# Mutating a minibinder against ribosome-binding factor A

Target, ribosome-binding factor A: MLEQEQASYRVERINELIRRELTLLLRTSIKDPRLRDMIITDVLISRDLSSAKVFYTVIKEDKKMIEPLLDKASGFFRIHLSKTIDLRHTPVLRFIFDSAPNTGARIEQLLSKL

Starting binder: SEIERLVRELYEAYRERNRLIENLKGFKEGIEERLAEIGDEELREEVEEAAERITDEFYEEIDRVRARIFSLARQLNRAIARARQ

Predicted complex (target, then binder):
Amino acid sequence: MLEQEQASYRVERINELIRRELTLLLRTSIKDPRLRDMIITDVLISRDLSSAKVFYTVIKEDKKMIEPLLDKASGFFRIHLSKTIDLRHTPVLRFIFDSAPNTGARIEQLLSKL
Amino acid sequence: SEIERLVRELYEAYRERNRLIENLKGFKEGIEERLAEIGDEELREEVEEAAERITDEFYEEIDRVRARIFSLARQLNRAIARARQ
């Protein structure tokens, strides 16, 4: 119980750090206008820390155009994460469009990781 | 009950986070429309700087709500564990 709670807290701390860093990079370092109006809504890292689901929304909902750009930009994001977040291995980022957040489903996801 | 209260507070905190995100989207969309109407470069830069500060305030508030969500989720898990003993 205590060990599981400590692991859950660490995972949530890492989620917070990734979300904050990606948000900062989008506002300060990304020049592509198609990506500038992204909003990171949530980050859920895997238990082994190898991958992170990055939920996002955009003002213009043309996700078909955005998804390939995010895949190509993932290396840029990972390089910057490796410099600012003290993780042994930087997770692979999976960007998932969050068109209509379901509060109940998100609470269930959060509680399942704790 | 404590569990019922925590579930309701957690649900409300998540709804607040979602509302803040939707408000931020609306703010950014509105600012982009207004910036397109400004021809004076100095004024446009001043408006952009003010909009960035407001955007920072949105993110700070979202972060505060997420910290509350995490705290509530931990409390709920502890309360559930206590009830099962």
């Amino acid at each position: 119980m205590l060990e599981q709670e400590q692991a859950s807290y660490r995972v949530e701390r890492i989620n917070e750090l990734i979300r904050r860093e990606l948000t900062l990079l989008l506002r300060t370092s990304i020049k592509d206008p198609r990506l500038r109006d992204m909003i990171i809504t949530d980050v859920l890292i895997s238990r082994d820390l190898s991958s992170a689901k990055v939920f996002y929304t955009v003002i213009k909902e043309d996700k078909k155009m955005i998804e390939p750009l995010l895949d190509k930009a993932s290396g840029f994001f990972r390089i910057h994460l490796s410099k600012t977040i003290d993780l042994r291995h930087t997770p692979v980022l999976r960007f998932i469009f969050d068109s209509a957040p379901n509060t109940g489903a998100r609470i269930e996801q959060l509680l399942s990781k704790l | 009950s404590e569990i019922e209260r925590l579930v309701r507070e957690l649900y409300e905190a998540y709804r607040e986070r979602n509302r803040l995100i939707e408000n931020l989207k609306g703010f950014k969309e509105g600012i982009e429309e207004r910036l397109a109407e400004i021809g004076d470069e100095e004024l446009r830069e001043e408006v952009e700087e003010a909009a960035e500060r407001i955007t920072d305030e949105f993110y700070e508030e979202i972060d505060r709500v997420r910290a509350r969500i995490f705290s509530l989720a931990r409390q709920l898990n502890r309360a559930i564990a206590r009830a099962r003993q």

All structures and binding effects described here were computed, and none was measured.

## Contacts along both binder helices

K28A+A73W was predicted to bind worse than the starting design. Binder K28 had rested against target I59, and A73 against target L110. Tryptophan may have been too bulky for alanine's place, but the mutant gave no reliable pose in which to check.

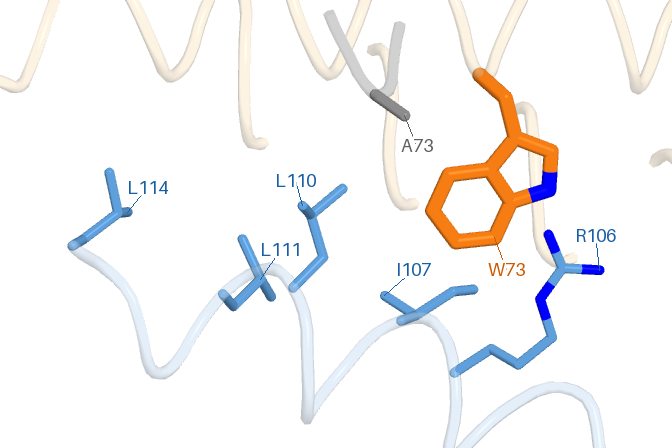
A73W near target I107, L110 and L111, with the old side chain gray, the new one orange and target residues blue. Dashes in these pictures mark polar contacts in a single prediction; the text goes by what most predictions agree on, which may be fewer bonds.

With I21L+D56N, the modelled interaction got far weaker, so the start remained the running best. Binder I21 had touched target T41, while D56 had formed a salt bridge with target R27. Asparagine lacks that charge, a possible cause, though the complex could not be placed with confidence.

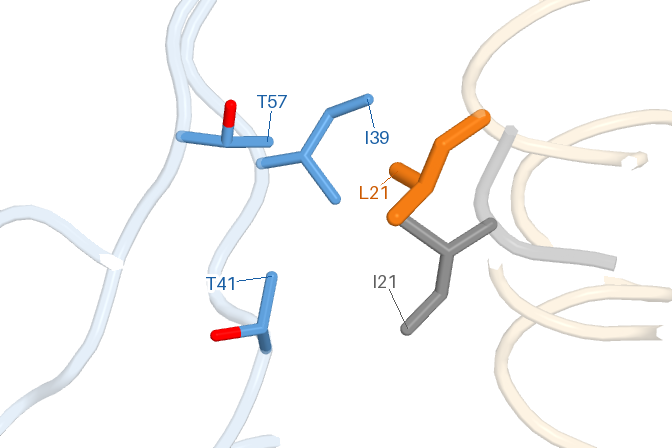
I21L beside target I39, T41 and T57.

E29F+R66Y+N77L was predicted to boost binding greatly and became the running best. Binder R66 had crowded the like charge of target R19, whereas Y66 packed against R19 and hydrogen-bonded to the target's T41 backbone. Binder N77 had only grazed the surface, but L77 nestled among target S8, E12, L110 and K113. F29 lost the glutamate's contact with target I59. Relieved repulsion and added packing probably helped, although the whole pose shifted and no mutation was tested alone.

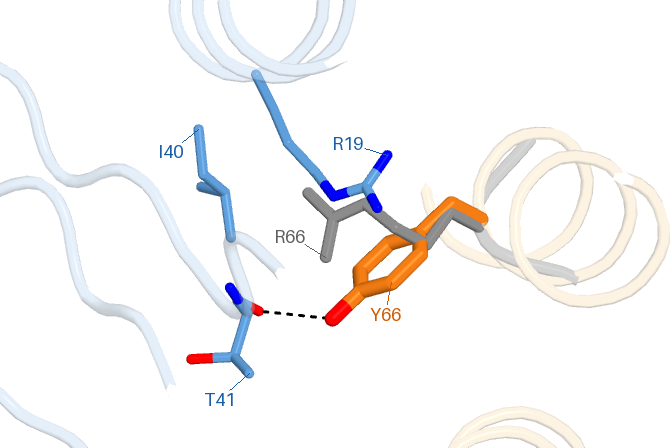
R66Y with target R19, I40 and T41, the old binder superimposed on the new pose.

N18G+Y59R+L77D was predicted to bind far worse than this new running best. Glycine gave up binder N18's hydrogen bond to the target's P101 backbone. Binder Y59 had lain against target R27 and I39, and arginine there set a like charge beside R27. D77 paired with target K113 but no longer packed against target E12, so any benefit from that salt bridge was apparently outweighed.

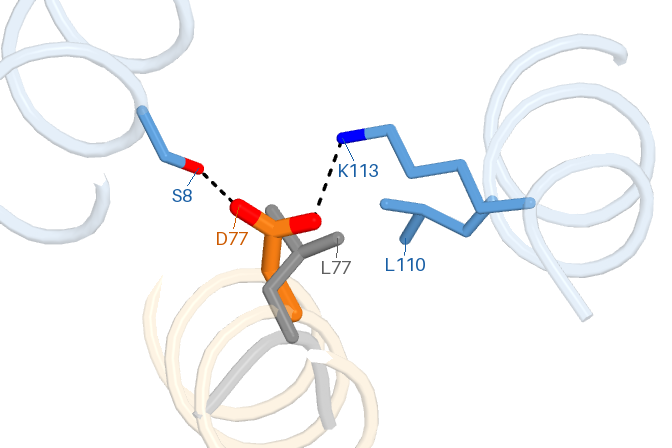
L77D with target S8, L110 and K113, the old binder overlaid on the new pose.

## Around the target's strands and adjoining surfaces

The modelled interaction got stronger with K25R+Y59H, and both mutations were carried forward. Binder R25 kept lysine's packing against target I59 and added hydrogen bonds to the V58 and I59 backbone. Binder H59 stayed against target R27 and I39, trading tyrosine's hydrogen bond to the R36 backbone for one to target D37. Arginine's branched tip suits exposed carbonyls, but either mutation could have supplied the gain.

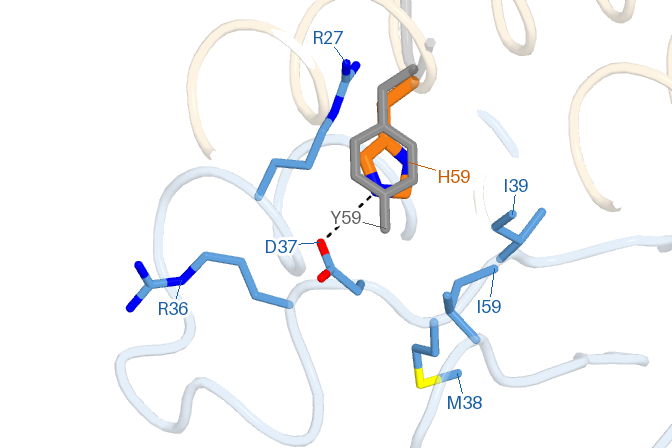
Y59H among target R27, R36, D37 and I39.

R15K+E32L+I80Y was predicted to diminish binding sharply and was dropped. Binder position 15 skimmed target T103 either way, and Y80 met target L111 and L114 as isoleucine had. L32, however, could not keep E32's salt bridge to target K60, and binder H59 came away from target D37. Those polar losses may explain the decline.

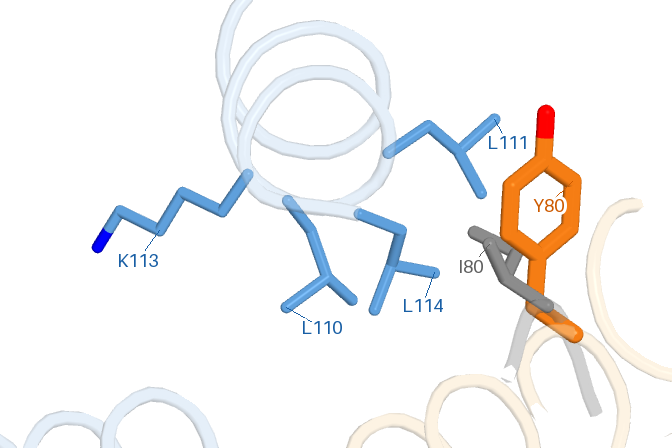
I80Y next to target L110, L111, K113 and L114.

L10A+I21L+Y66N left predicted binding about the same and was not adopted. Binder A10 still reached target I107, and L21 added target P101 to its I39 contact. N66 stayed against target R19 and hydrogen-bonded to the backbone of I40 instead of T41, suggesting that a neutral amide could stand in for tyrosine.

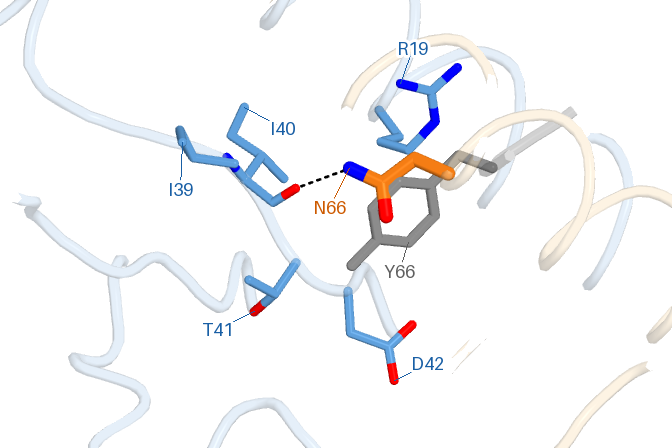
Y66N beside target R19, I40 and T41.

For D63S+Y66K, the modelled interaction got much weaker. Binder D63 had formed salt bridges with target R19 and R27, and Y66 had lain against R19. No dependable pose emerged, but removing an acid and adding a positive charge beside these arginines was plausibly unfavorable.

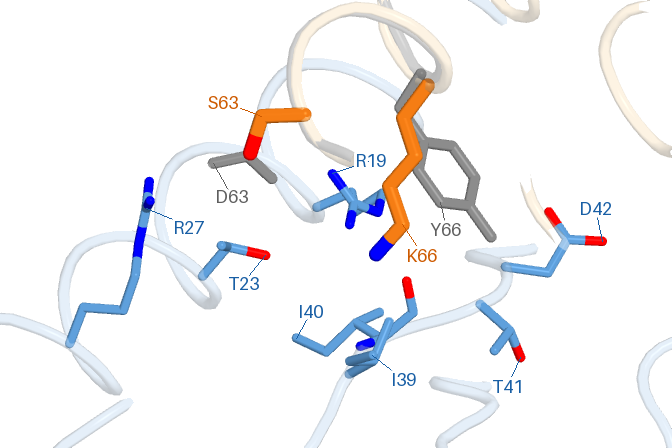
D63S+Y66K near target R19, R27 and T41, with the mutant laid onto the earlier design's pose.

F29R+Y66Q was predicted to bind about as well as the running best, which stayed in place. Binder F29 had leaned on target K60, while R29 found no steady partner. Q66 behaved like asparagine, touching target R19 and bonding to the I40 backbone, so the ring again seemed dispensable.

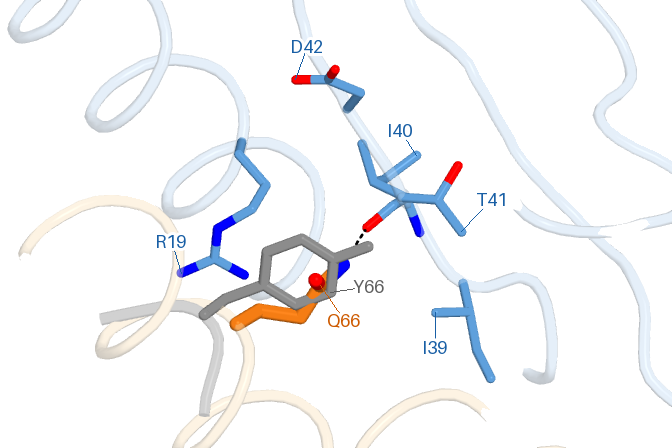
Y66Q with target R19, I40 and T41.

## Toward the target's terminal helices

R17K+R78Q was predicted to bind far worse. Binder position 17 hardly met the target before or after, and position 78 exchanged packing against target Y9 for a backbone hydrogen bond with it. Binder V7 also slipped off target L111, but these small changes did not explain so large a loss.

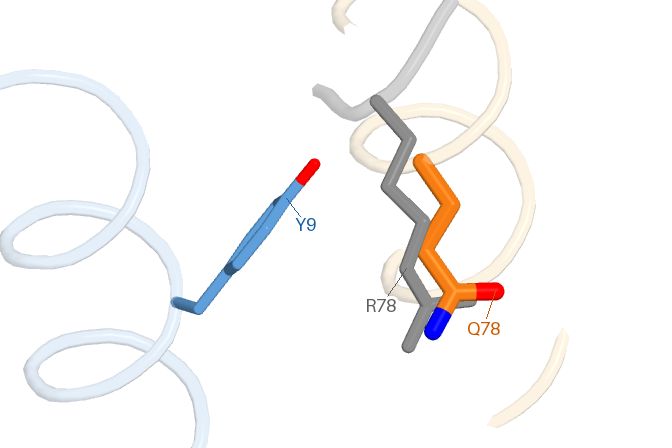
R78Q beside target Y9.

Predicted binding was essentially unchanged by V7A+Q85V, which was not kept. Alanine gave up most of binder V7's contact with target L111, and Q85 had only brushed target E5 before valine lost touch. Neither original side chain appeared essential.

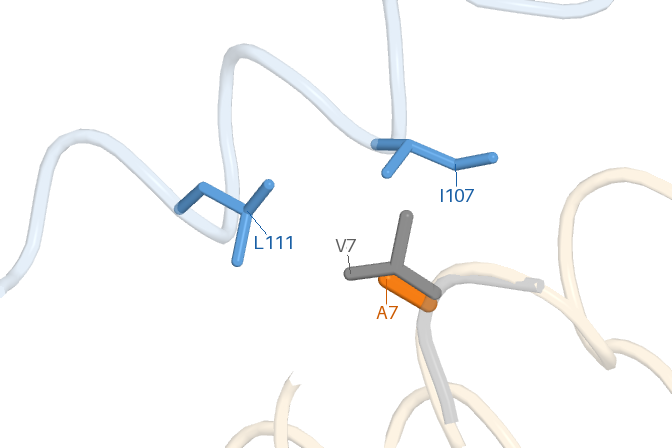
V7A near target I107 and L111.

L77K+I80T was predicted to diminish binding. Binder K77 gained a hydrogen bond to target S8 and a salt bridge to E12, but lost leucine's packing against target L110 and K113. T80 retained target L114 while losing L111. Polar contacts seemed a poor exchange for covering these leucines.

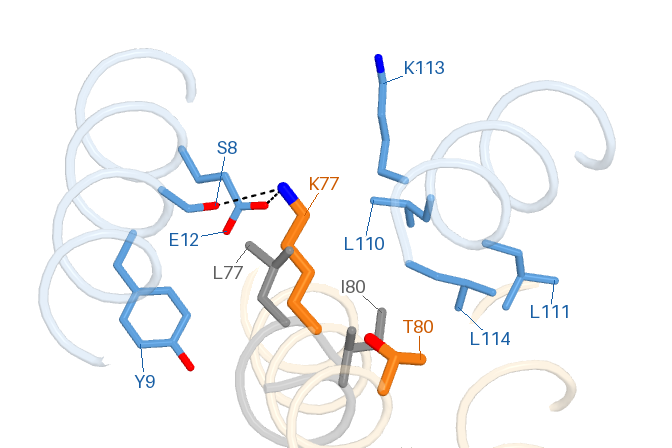
L77K+I80T among target S8, E12, L110, L111 and L114.

## Exposed backbone near target I59 and T41

The modelled interaction got far weaker with R25M+R84I. Binder M25 packed against target I39, T57 and I59 but could not make arginine's hydrogen bonds to the backbone. I84 lost both R84's bond to the target's K113 backbone and its contact with L114. Nonpolar bulk apparently did not substitute for hydrogen-bond donors at one or both sites.

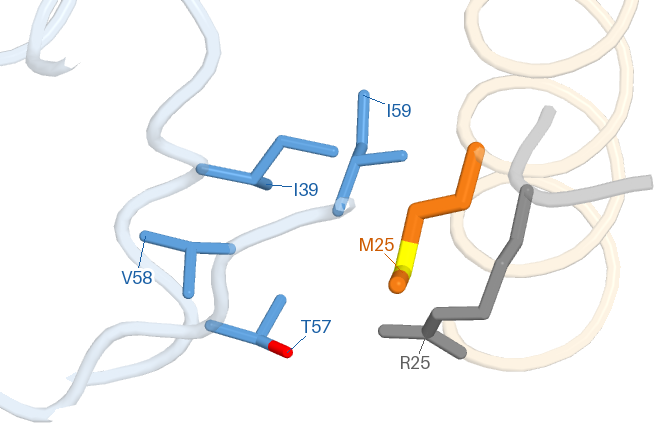
R25M with target I39, T57, V58 and I59.

R25F+F70K+Q85Y was predicted to bind much worse. With no trustworthy pose, only the old contacts offered clues. Phenylalanine could not reproduce binder R25's hydrogen bonds, and binder F70 had covered target N15, E16 and R19, where lysine might be repelled by the arginine. Binder Q85 had made little contact to lose.

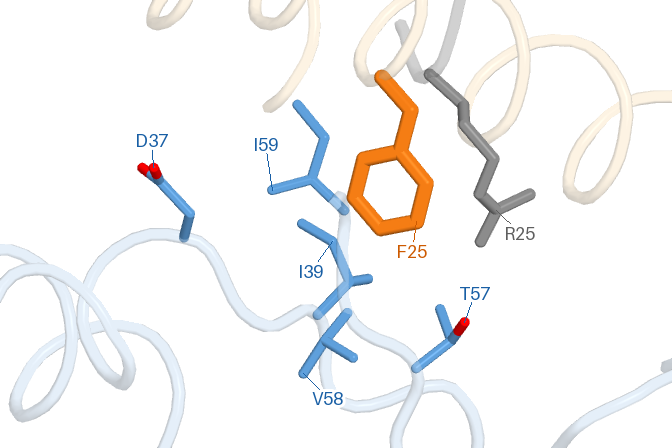
R25F near target T57, V58 and I59.

Y66F+R84V+Q85G was predicted to diminish binding. Binder F66 still lay against target R19 and T41 but lacked the hydroxyl that had bonded to the backbone. Likewise, V84 kept target L114 but lost the bond to K113, while G85 made no lasting contact. The missing hydrogen bonds were a likely cause, though binder F70 also shifted its packing.

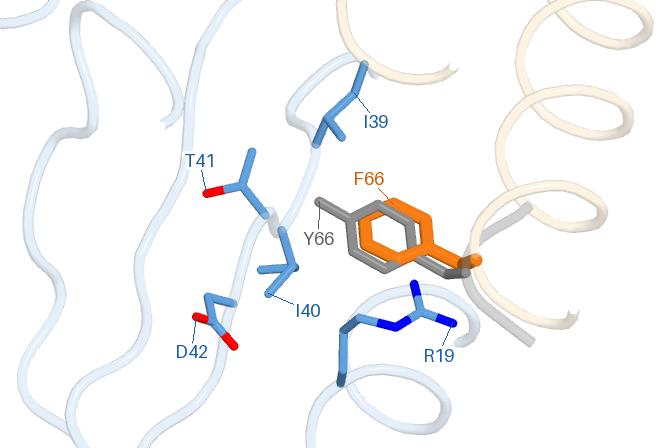
Y66F beside target R19, I40 and T41.

With L10M+R17L+F70H, the modelled interaction got weaker. Binder M10 retained target I107, and L17 settled against target N102. H70 bonded to the target's T41 backbone but left N15 and E16, which phenylalanine had covered. Binder R25 and H59 also lost their bonds to target V58 and D37, respectively, perhaps outweighing the gains.

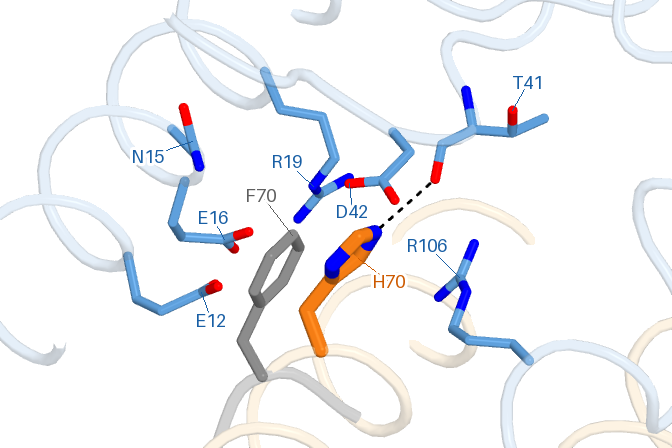
F70H among target N15, E16, R19, T41 and D42.

R25I+R74Y was predicted to bind far worse. Binder I25 touched target I59 without bonding to the backbone. Y74 packed against target Y9, escaping R74's repulsion from target R13 but forfeiting its salt bridge with E16. Every nonpolar replacement of R25 had accompanied a large loss, which suggested that its hydrogen bonds mattered, although other mutations were always present.

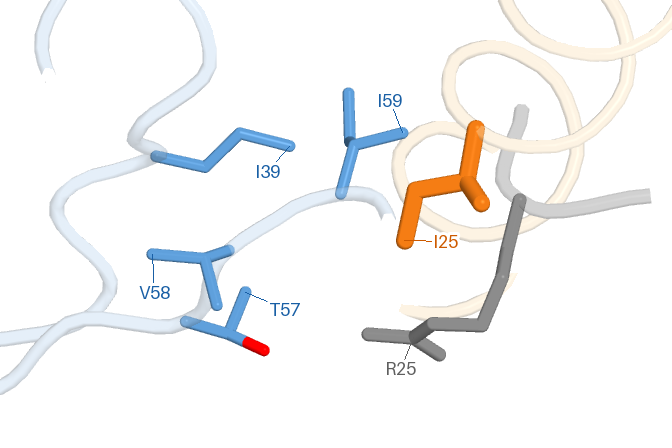
R25I with target I39, T57, V58 and I59.

## The whole interface

The best design overall carried K25R+E29F+Y59H+R66Y+N77L and was predicted to bind far better than the start.

Its sequence: SEIERLVRELYEAYRERNRLIENLRGFKFGIEERLAEIGDEELREEVEEAAERITDEFHEEIDRVYARIFSLARQLLRAIARARQ

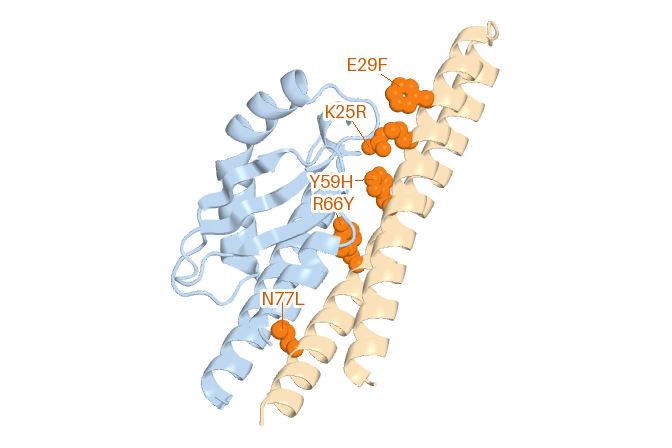
The final complex, with the target pale blue, the binder pale orange and side chains that differ from the start as orange spheres.

Because mutations always came in groups, the preferences at individual positions remained inferences. The predictions favored side chains that hydrogen-bonded to the target's backbone: arginine at binder positions 25 and 84, and a neutral donor at 66, whether tyrosine, asparagine or glutamine. They also favored hydrophobic L77 and I80 against the target's C-terminal leucines, F70 across target N15, E16 and R19, and H59 within reach of target D37. Binder acids D63 and E32 complemented the target's R19/R27 patch and K60, respectively. Binder Y11 and Y14 covered target T103 and I107 but were never varied.

The predictions disfavored positive charge at binder positions 59, 66 and 70, nonpolar replacements at 25 and 84, and charged residues at 77. Alanine at 7 or 10 and arginine at 29 appeared to be tolerated.